Reading a minibinder interface on a PadR-family regulator

The target, a transcription regulator PadR N-terminal domain-containing protein, has this sequence: MSIGHTLLGLLESGPRHGYDLKRAFDEKFGHDRPLHYGQVYSTMSRLLKNGLVVVDGIEAGGGPERKRYAITDEGITDVQRWLATPEKPEPYLQSTLYTKVVLALLTHRDAADILDTQRSEHLRSMRILTDRKRKGDLADQLICDHALFHLEADLRWLELTAARLDKLREAVTR

The starting minibinder, 64 residues long, is: SKAIKARLAKPLDEAAEWIEAATPDNYGPVMFFVADLFAVVKGYPKLHKRLEKLYKELKKKINQ

Modelled complex:
Amino acid sequence: MSIGHTLLGLLESGPRHGYDLKRAFDEKFGHDRPLHYGQVYSTMSRLLKNGLVVVDGIEAGGGPERKRYAITDEGITDVQRWLATPEKPEPYLQSTLYTKVVLALLTHRDAADILDTQRSEHLRSMRILTDRKRKGDLADQLICDHALFHLEADLRWLELTAARLDKLREAVTR
Amino acid sequence: SKAIKARLAKPLDEAAEWIEAATPDNYGPVMFFVADLFAVVKGYPKLHKRLEKLYKELKKKINQ
């Protein structure tokens, strides 16, 4: 998720203070993605420096003056461009898990045990997601299904890799 | 309420940690956060007093 583009998009409905922007973010996007207050205010500082937002007003409130941020025309264009650009499909675990398996083989450790432990962790995560899907609304169901399909693909990869360990050992120890 | 006070104490905890770690390159963003919190804790005297102390600590750090 792009925190910068998301905060910009939330400002399209009107100017906001940083705290109110954080609350709007948490309501719509903050389910499993904790966003610290420091990330909000640091991100807003960068957006201001880059001309994507401006300070629209200043509010006195019994302490230091509060800043209110407004999106600029360049900021609106930047959000539109980001929304129109498809996300790059990325591998999830493959490179790290492959590295662990190969290192286990090279160091004469039990690569099959690594794969079995990883399979058990994947099954545990799938049970959690299945329970969440059962309890959730349509948005939760779509998010959970996407994650479950990826975990299922990982399980197939783990199974195939485990069946190929003798050949892989020969390939990497030469 | 107790639930509201607990929710409002969390951003003050984060402010305290950020002030402690702050350097000259982020004093601006830290001050913007602290300024917003004064409006947030209005009507909660104990939290307001805690925030005033944090603000004084930040100002002292900026002026050193």

The site includes the target's helical residues G18, Y19, R23, Y37, G38 and Y41, loop residues H17, H36 and G62 to E65, and strand residues R66 and K67. The binder meets it mainly with helices 1 and 2. Every structure and outcome here is a model's prediction, not a laboratory measurement. Mutations are always in the binder, and each design is compared with the parent, the best design up to that point.

The first design, P11M, sends computed binding sharply down. In helix 1, the proline rests against the target's Y37, whereas methionine touches Y19 instead. The binder's E14 also loses its hold on Y37, and its F32 picks up new neighbors, suggesting that the longer side chain shifts the interface.

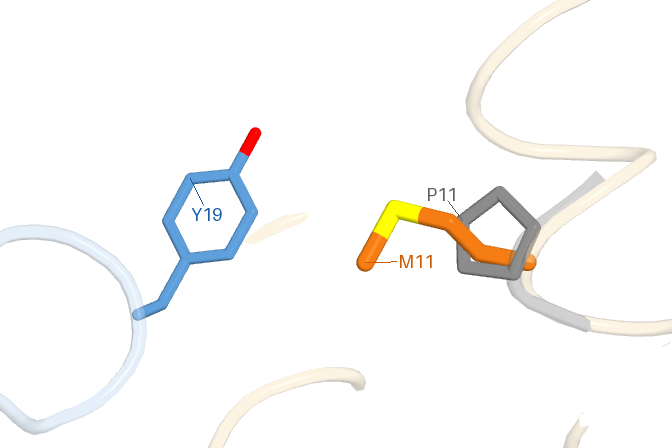
P11M beside the target's Y19, with the old binder laid onto the new pose; the old side chain is gray, the new one orange and target residues blue. Each close-up shows one of several predicted models, with close polar atoms joined by dashes; the description keeps to bonds found in a majority of the models.

D36A is predicted to destabilize the complex severely. This helix 2 aspartate hydrogen-bonds to the target's Y41 and the backbone of G18 and Y19, and forms a salt bridge with R66. Alanine's methyl group can do none of this, and the model finds no reliable placement for the binder.

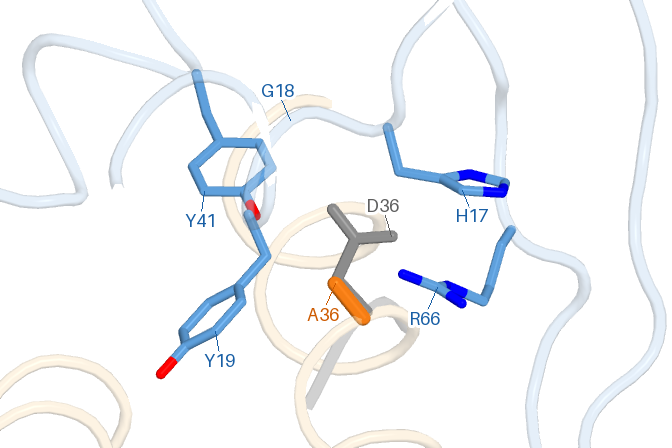
D36A laid onto the parent's pose, with the target's H17, G18, Y19, Y41 and R66.

With D36Q, predicted affinity falls steeply, and the pose is again uncertain. Glutamine can form hydrogen bonds, but it is longer than aspartate and has no charge to pair with the target's R66. Polarity alone seems insufficient.

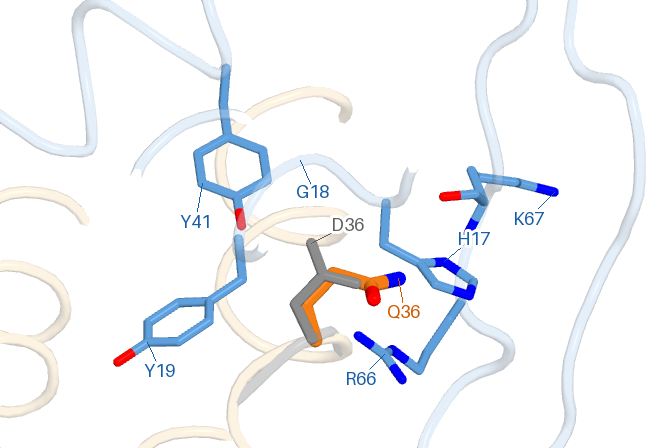
D36Q laid onto the parent's pose, near the target's G18, Y19, Y41, R66 and K67.

K5E raises predicted affinity and becomes the parent. Neither lysine nor glutamate makes a steady target contact from this spot in helix 1, so contacts do not explain the gain. An effect on overall charge or on the helix itself is possible.

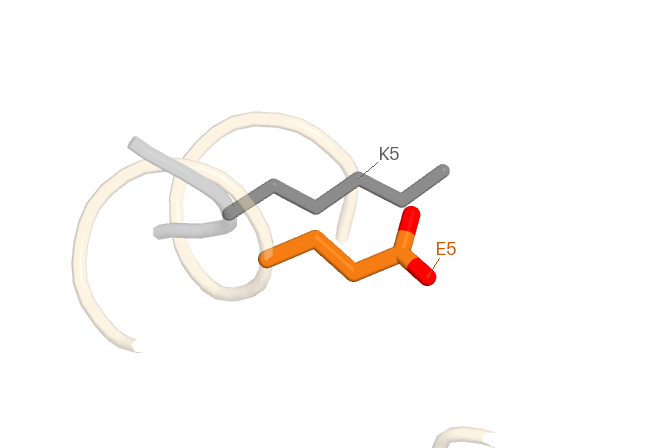
K5E, with no target residue close enough to be drawn.

Computed binding goes far down with F33M. Like the phenylalanine in helix 2, methionine touches the target's Y37 and Y41, while the binder's L37 loses Y19 and its V34 gains P64. A flat, rigid ring probably fits against these tyrosines better than a flexible chain does.

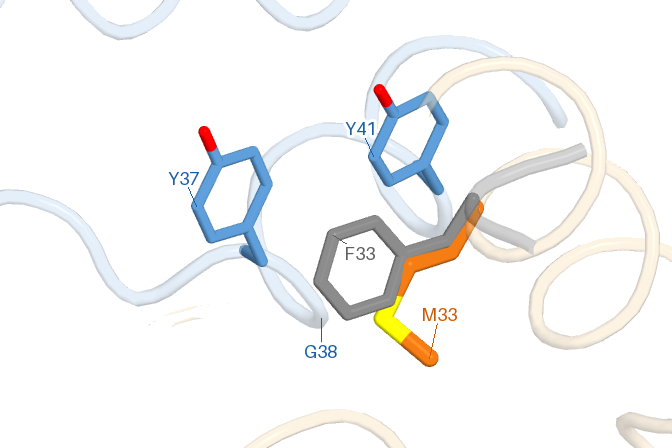
F33M with the target's Y37, G38 and Y41.

P11F is predicted to destabilize the complex greatly. In the current parent, proline touches both Y19 and Y37 of the target, and phenylalanine does too. However, the binder's E14 lets go of Y37 and its L37 leaves Y19, as though the ring is accommodated at their expense.

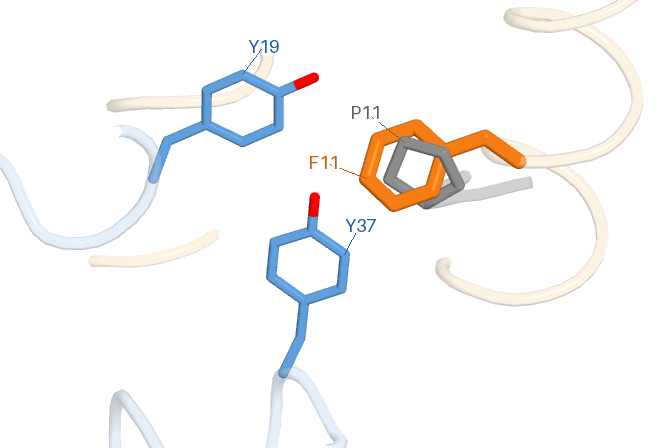
P11F with the target's Y19 and Y37.

For P11V, predicted affinity drops a long way. Valine is close to proline in size, yet the contacts with the target's Y19 and Y37 give way to an unreliable pose. Bulk therefore cannot be the whole explanation at this position, although valine's branched shape may fit poorly.

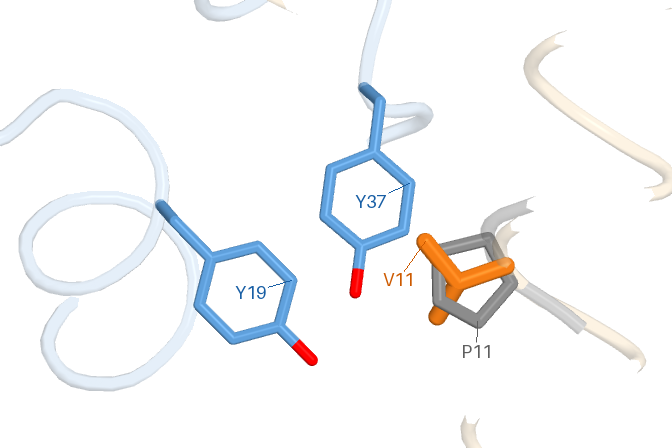
P11V laid onto the parent's pose, with the target's Y19 and Y37.

A35L brings a large fall in computed binding. The helix 2 alanine lies against the target's P64 and R66, and with leucine the model cannot settle on a binding arrangement. There is probably little room here beyond a methyl group.

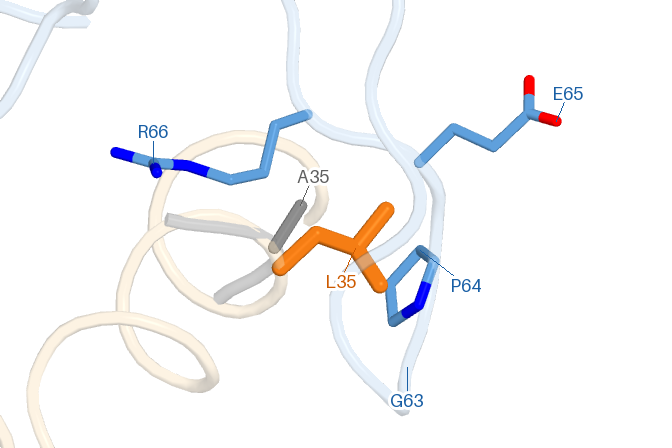
A35L laid onto the parent's pose, with the target's G63, P64, E65 and R66.

D36L, in turn, is predicted to destabilize the complex heavily, leaving no dependable pose. Leucine branches much as aspartate does, but it offers nothing to the target's backbone, Y41 hydroxyl or R66 charge. A similar shape apparently cannot replace that chemistry.

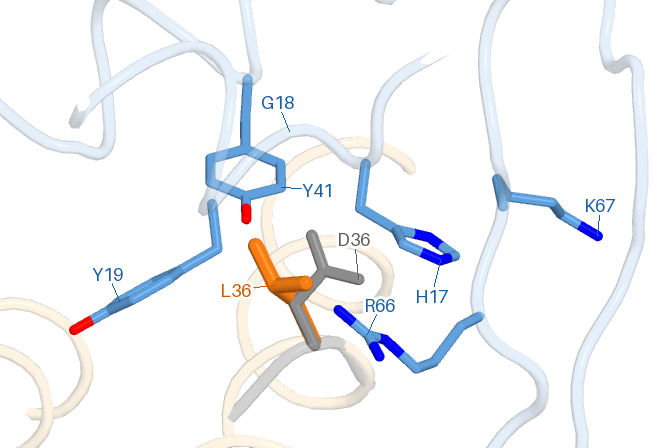
D36L laid onto the parent's pose, near the target's G18, Y19, Y41, R66 and K67.

With P11D, computed binding goes up, and this design becomes the parent. Aspartate keeps proline's contacts with the target's Y19 and Y37 and adds hydrogen bonds to both. The binder's R7 now also hydrogen-bonds to Y19, though it sits near the like-charged target R23. Tyrosine offers a hydroxyl as well as a ring, which may be why a short hydrogen-bond acceptor helps where three hydrophobic replacements do not.

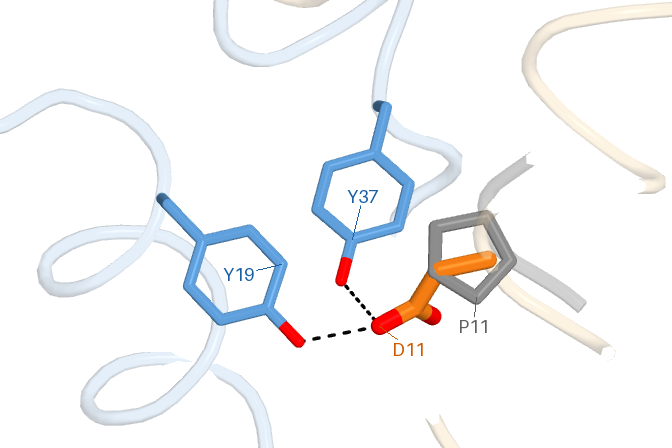
P11D with the target's Y19 and Y37.

Predicted affinity falls sharply with R7Q+Y55L. Glutamine in helix 1 still touches the target's R23 and removes the pairing of like charges, but loses the hydrogen bond to Y19. Leucine in helix 3 meets the target's P64, as tyrosine does. Elsewhere, the binder's D36 fits less closely against Y41. The lost hydrogen bond may matter, but neither mutation is tested alone.

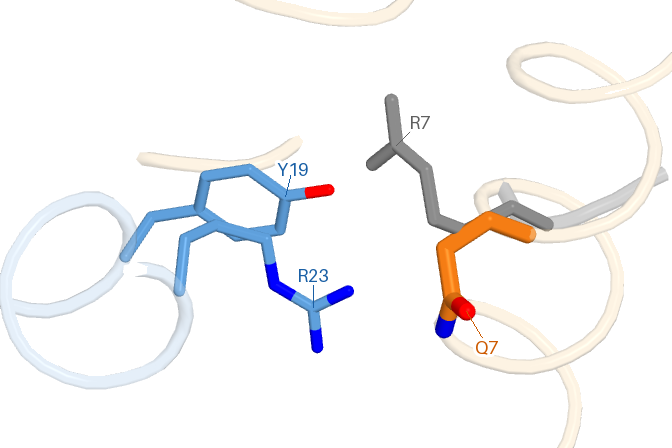
R7Q with the target's Y19 and R23.

A6K+F32D is predicted to stabilize the complex, and both mutations are carried into the new parent. Position 6 in helix 1 has no steady target contact before or after. In helix 2, aspartate keeps phenylalanine's contacts with the target's Y41 and K67 and adds a salt bridge to K67. That bridge is a plausible source of the gain, but its share cannot be separated from that of A6K.

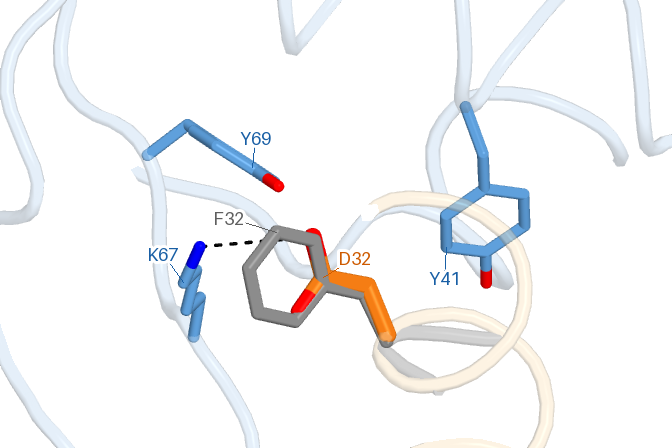
F32D with the target's Y41, K67 and Y69.

E14F makes computed binding go down. The helix 1 glutamate lies against the target's H36 and Y37 and hydrogen-bonds to the Y37 backbone. Phenylalanine keeps both neighbors but not the bond, and may be too bulky or nonpolar for this spot.

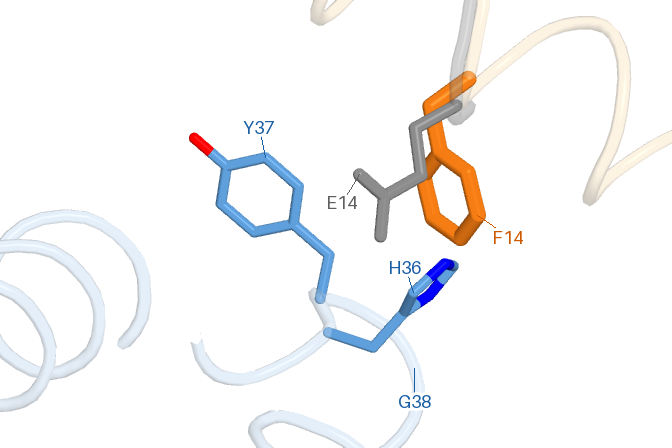
E14F with the target's H36, Y37 and G38.

M31A leaves predicted affinity about level, so the parent stays. Alanine still reaches the target's P64 from helix 2, suggesting that the rest of the methionine contributes little.

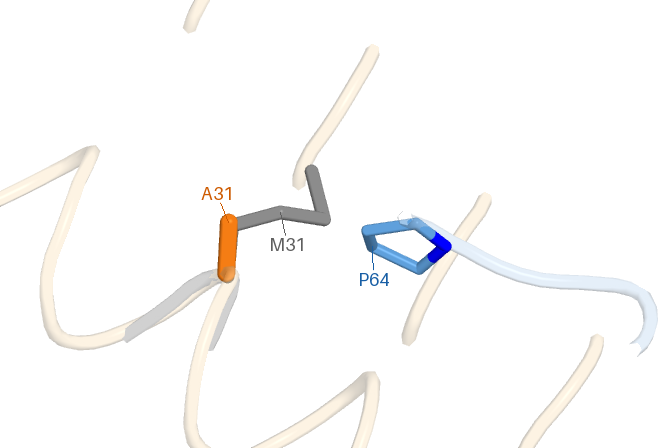
M31A with the target's P64.

With D36E, computed binding goes down steeply. Glutamate preserves the salt bridge with the target's R66 and the bond to the Y19 backbone, and also touches H17, but the hydrogen bonds to G18 and Y41 are gone. Together with the alanine, glutamine and leucine results, this suggests that the site needs both aspartate's charge and its short reach.

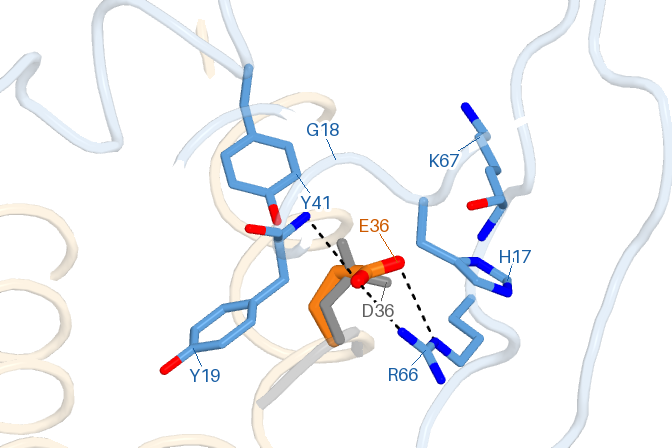
D36E near the target's H17, G18, Y19, Y41, R66 and K67.

E14Q leaves computed binding essentially unchanged, and the parent is kept. Glutamine still touches the target's Y37 but gives up H36 and the backbone hydrogen bond. That bond therefore looks dispensable, and the cost of phenylalanine here more likely reflects its bulk or lack of polarity.

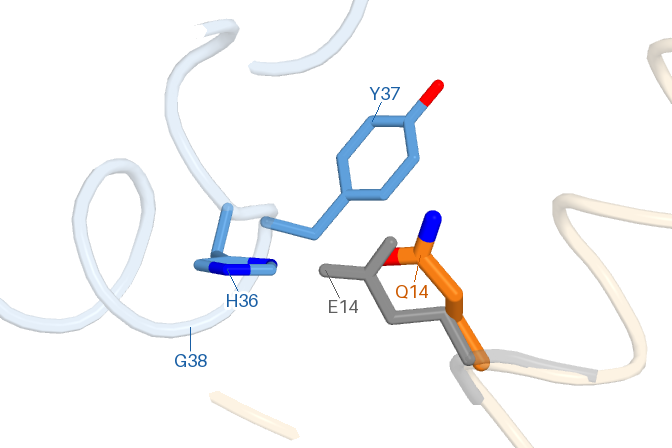
E14Q with the target's H36, Y37 and G38.

The best design overall is K5E+A6K+P11D+F32D, with a confidently modelled interface and predicted affinity far above that of the start. Its sequence is: SKAIEKRLAKDLDEAAEWIEAATPDNYGPVMDFVADLFAVVKGYPKLHKRLEKLYKELKKKINQ

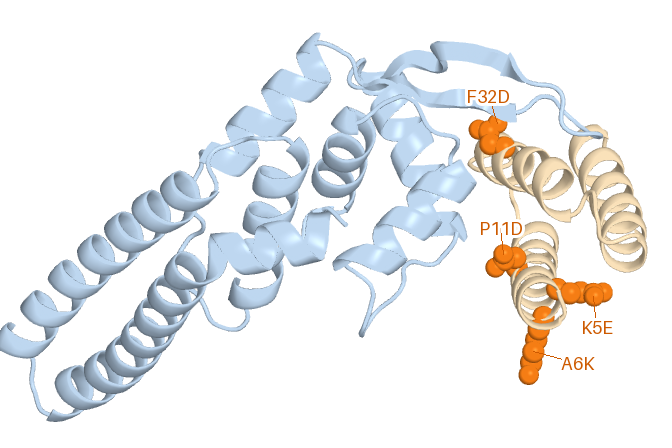
The whole final complex, with the target pale blue, the binder pale orange and the side chains that differ from the start as orange spheres.

The predictions favor a binder that places short acidic side chains precisely. D36 anchors it to the target's G18, Y19, Y41 and R66, and every replacement tried is costly, even glutamate. Position 11 does best as aspartate, bonding to the target's Y19 and Y37. Aspartate at 32, facing the target's K67, is favored in combination with A6K, and glutamate at 5 helps for reasons the contacts do not show.

Around these, the predictions favor an aromatic ring at 33 against the target's Y37 and Y41, a small residue at 35 against P64 and R66, and a polar one at 14, while position 31 tolerates trimming. They argue against methionine, phenylalanine or valine at 11, and against replacing the binder's R7 and Y55 together with glutamine and leucine. Although the site is rich in tyrosines, the modelled gains there come with matching its polar groups, and not with adding hydrophobic bulk.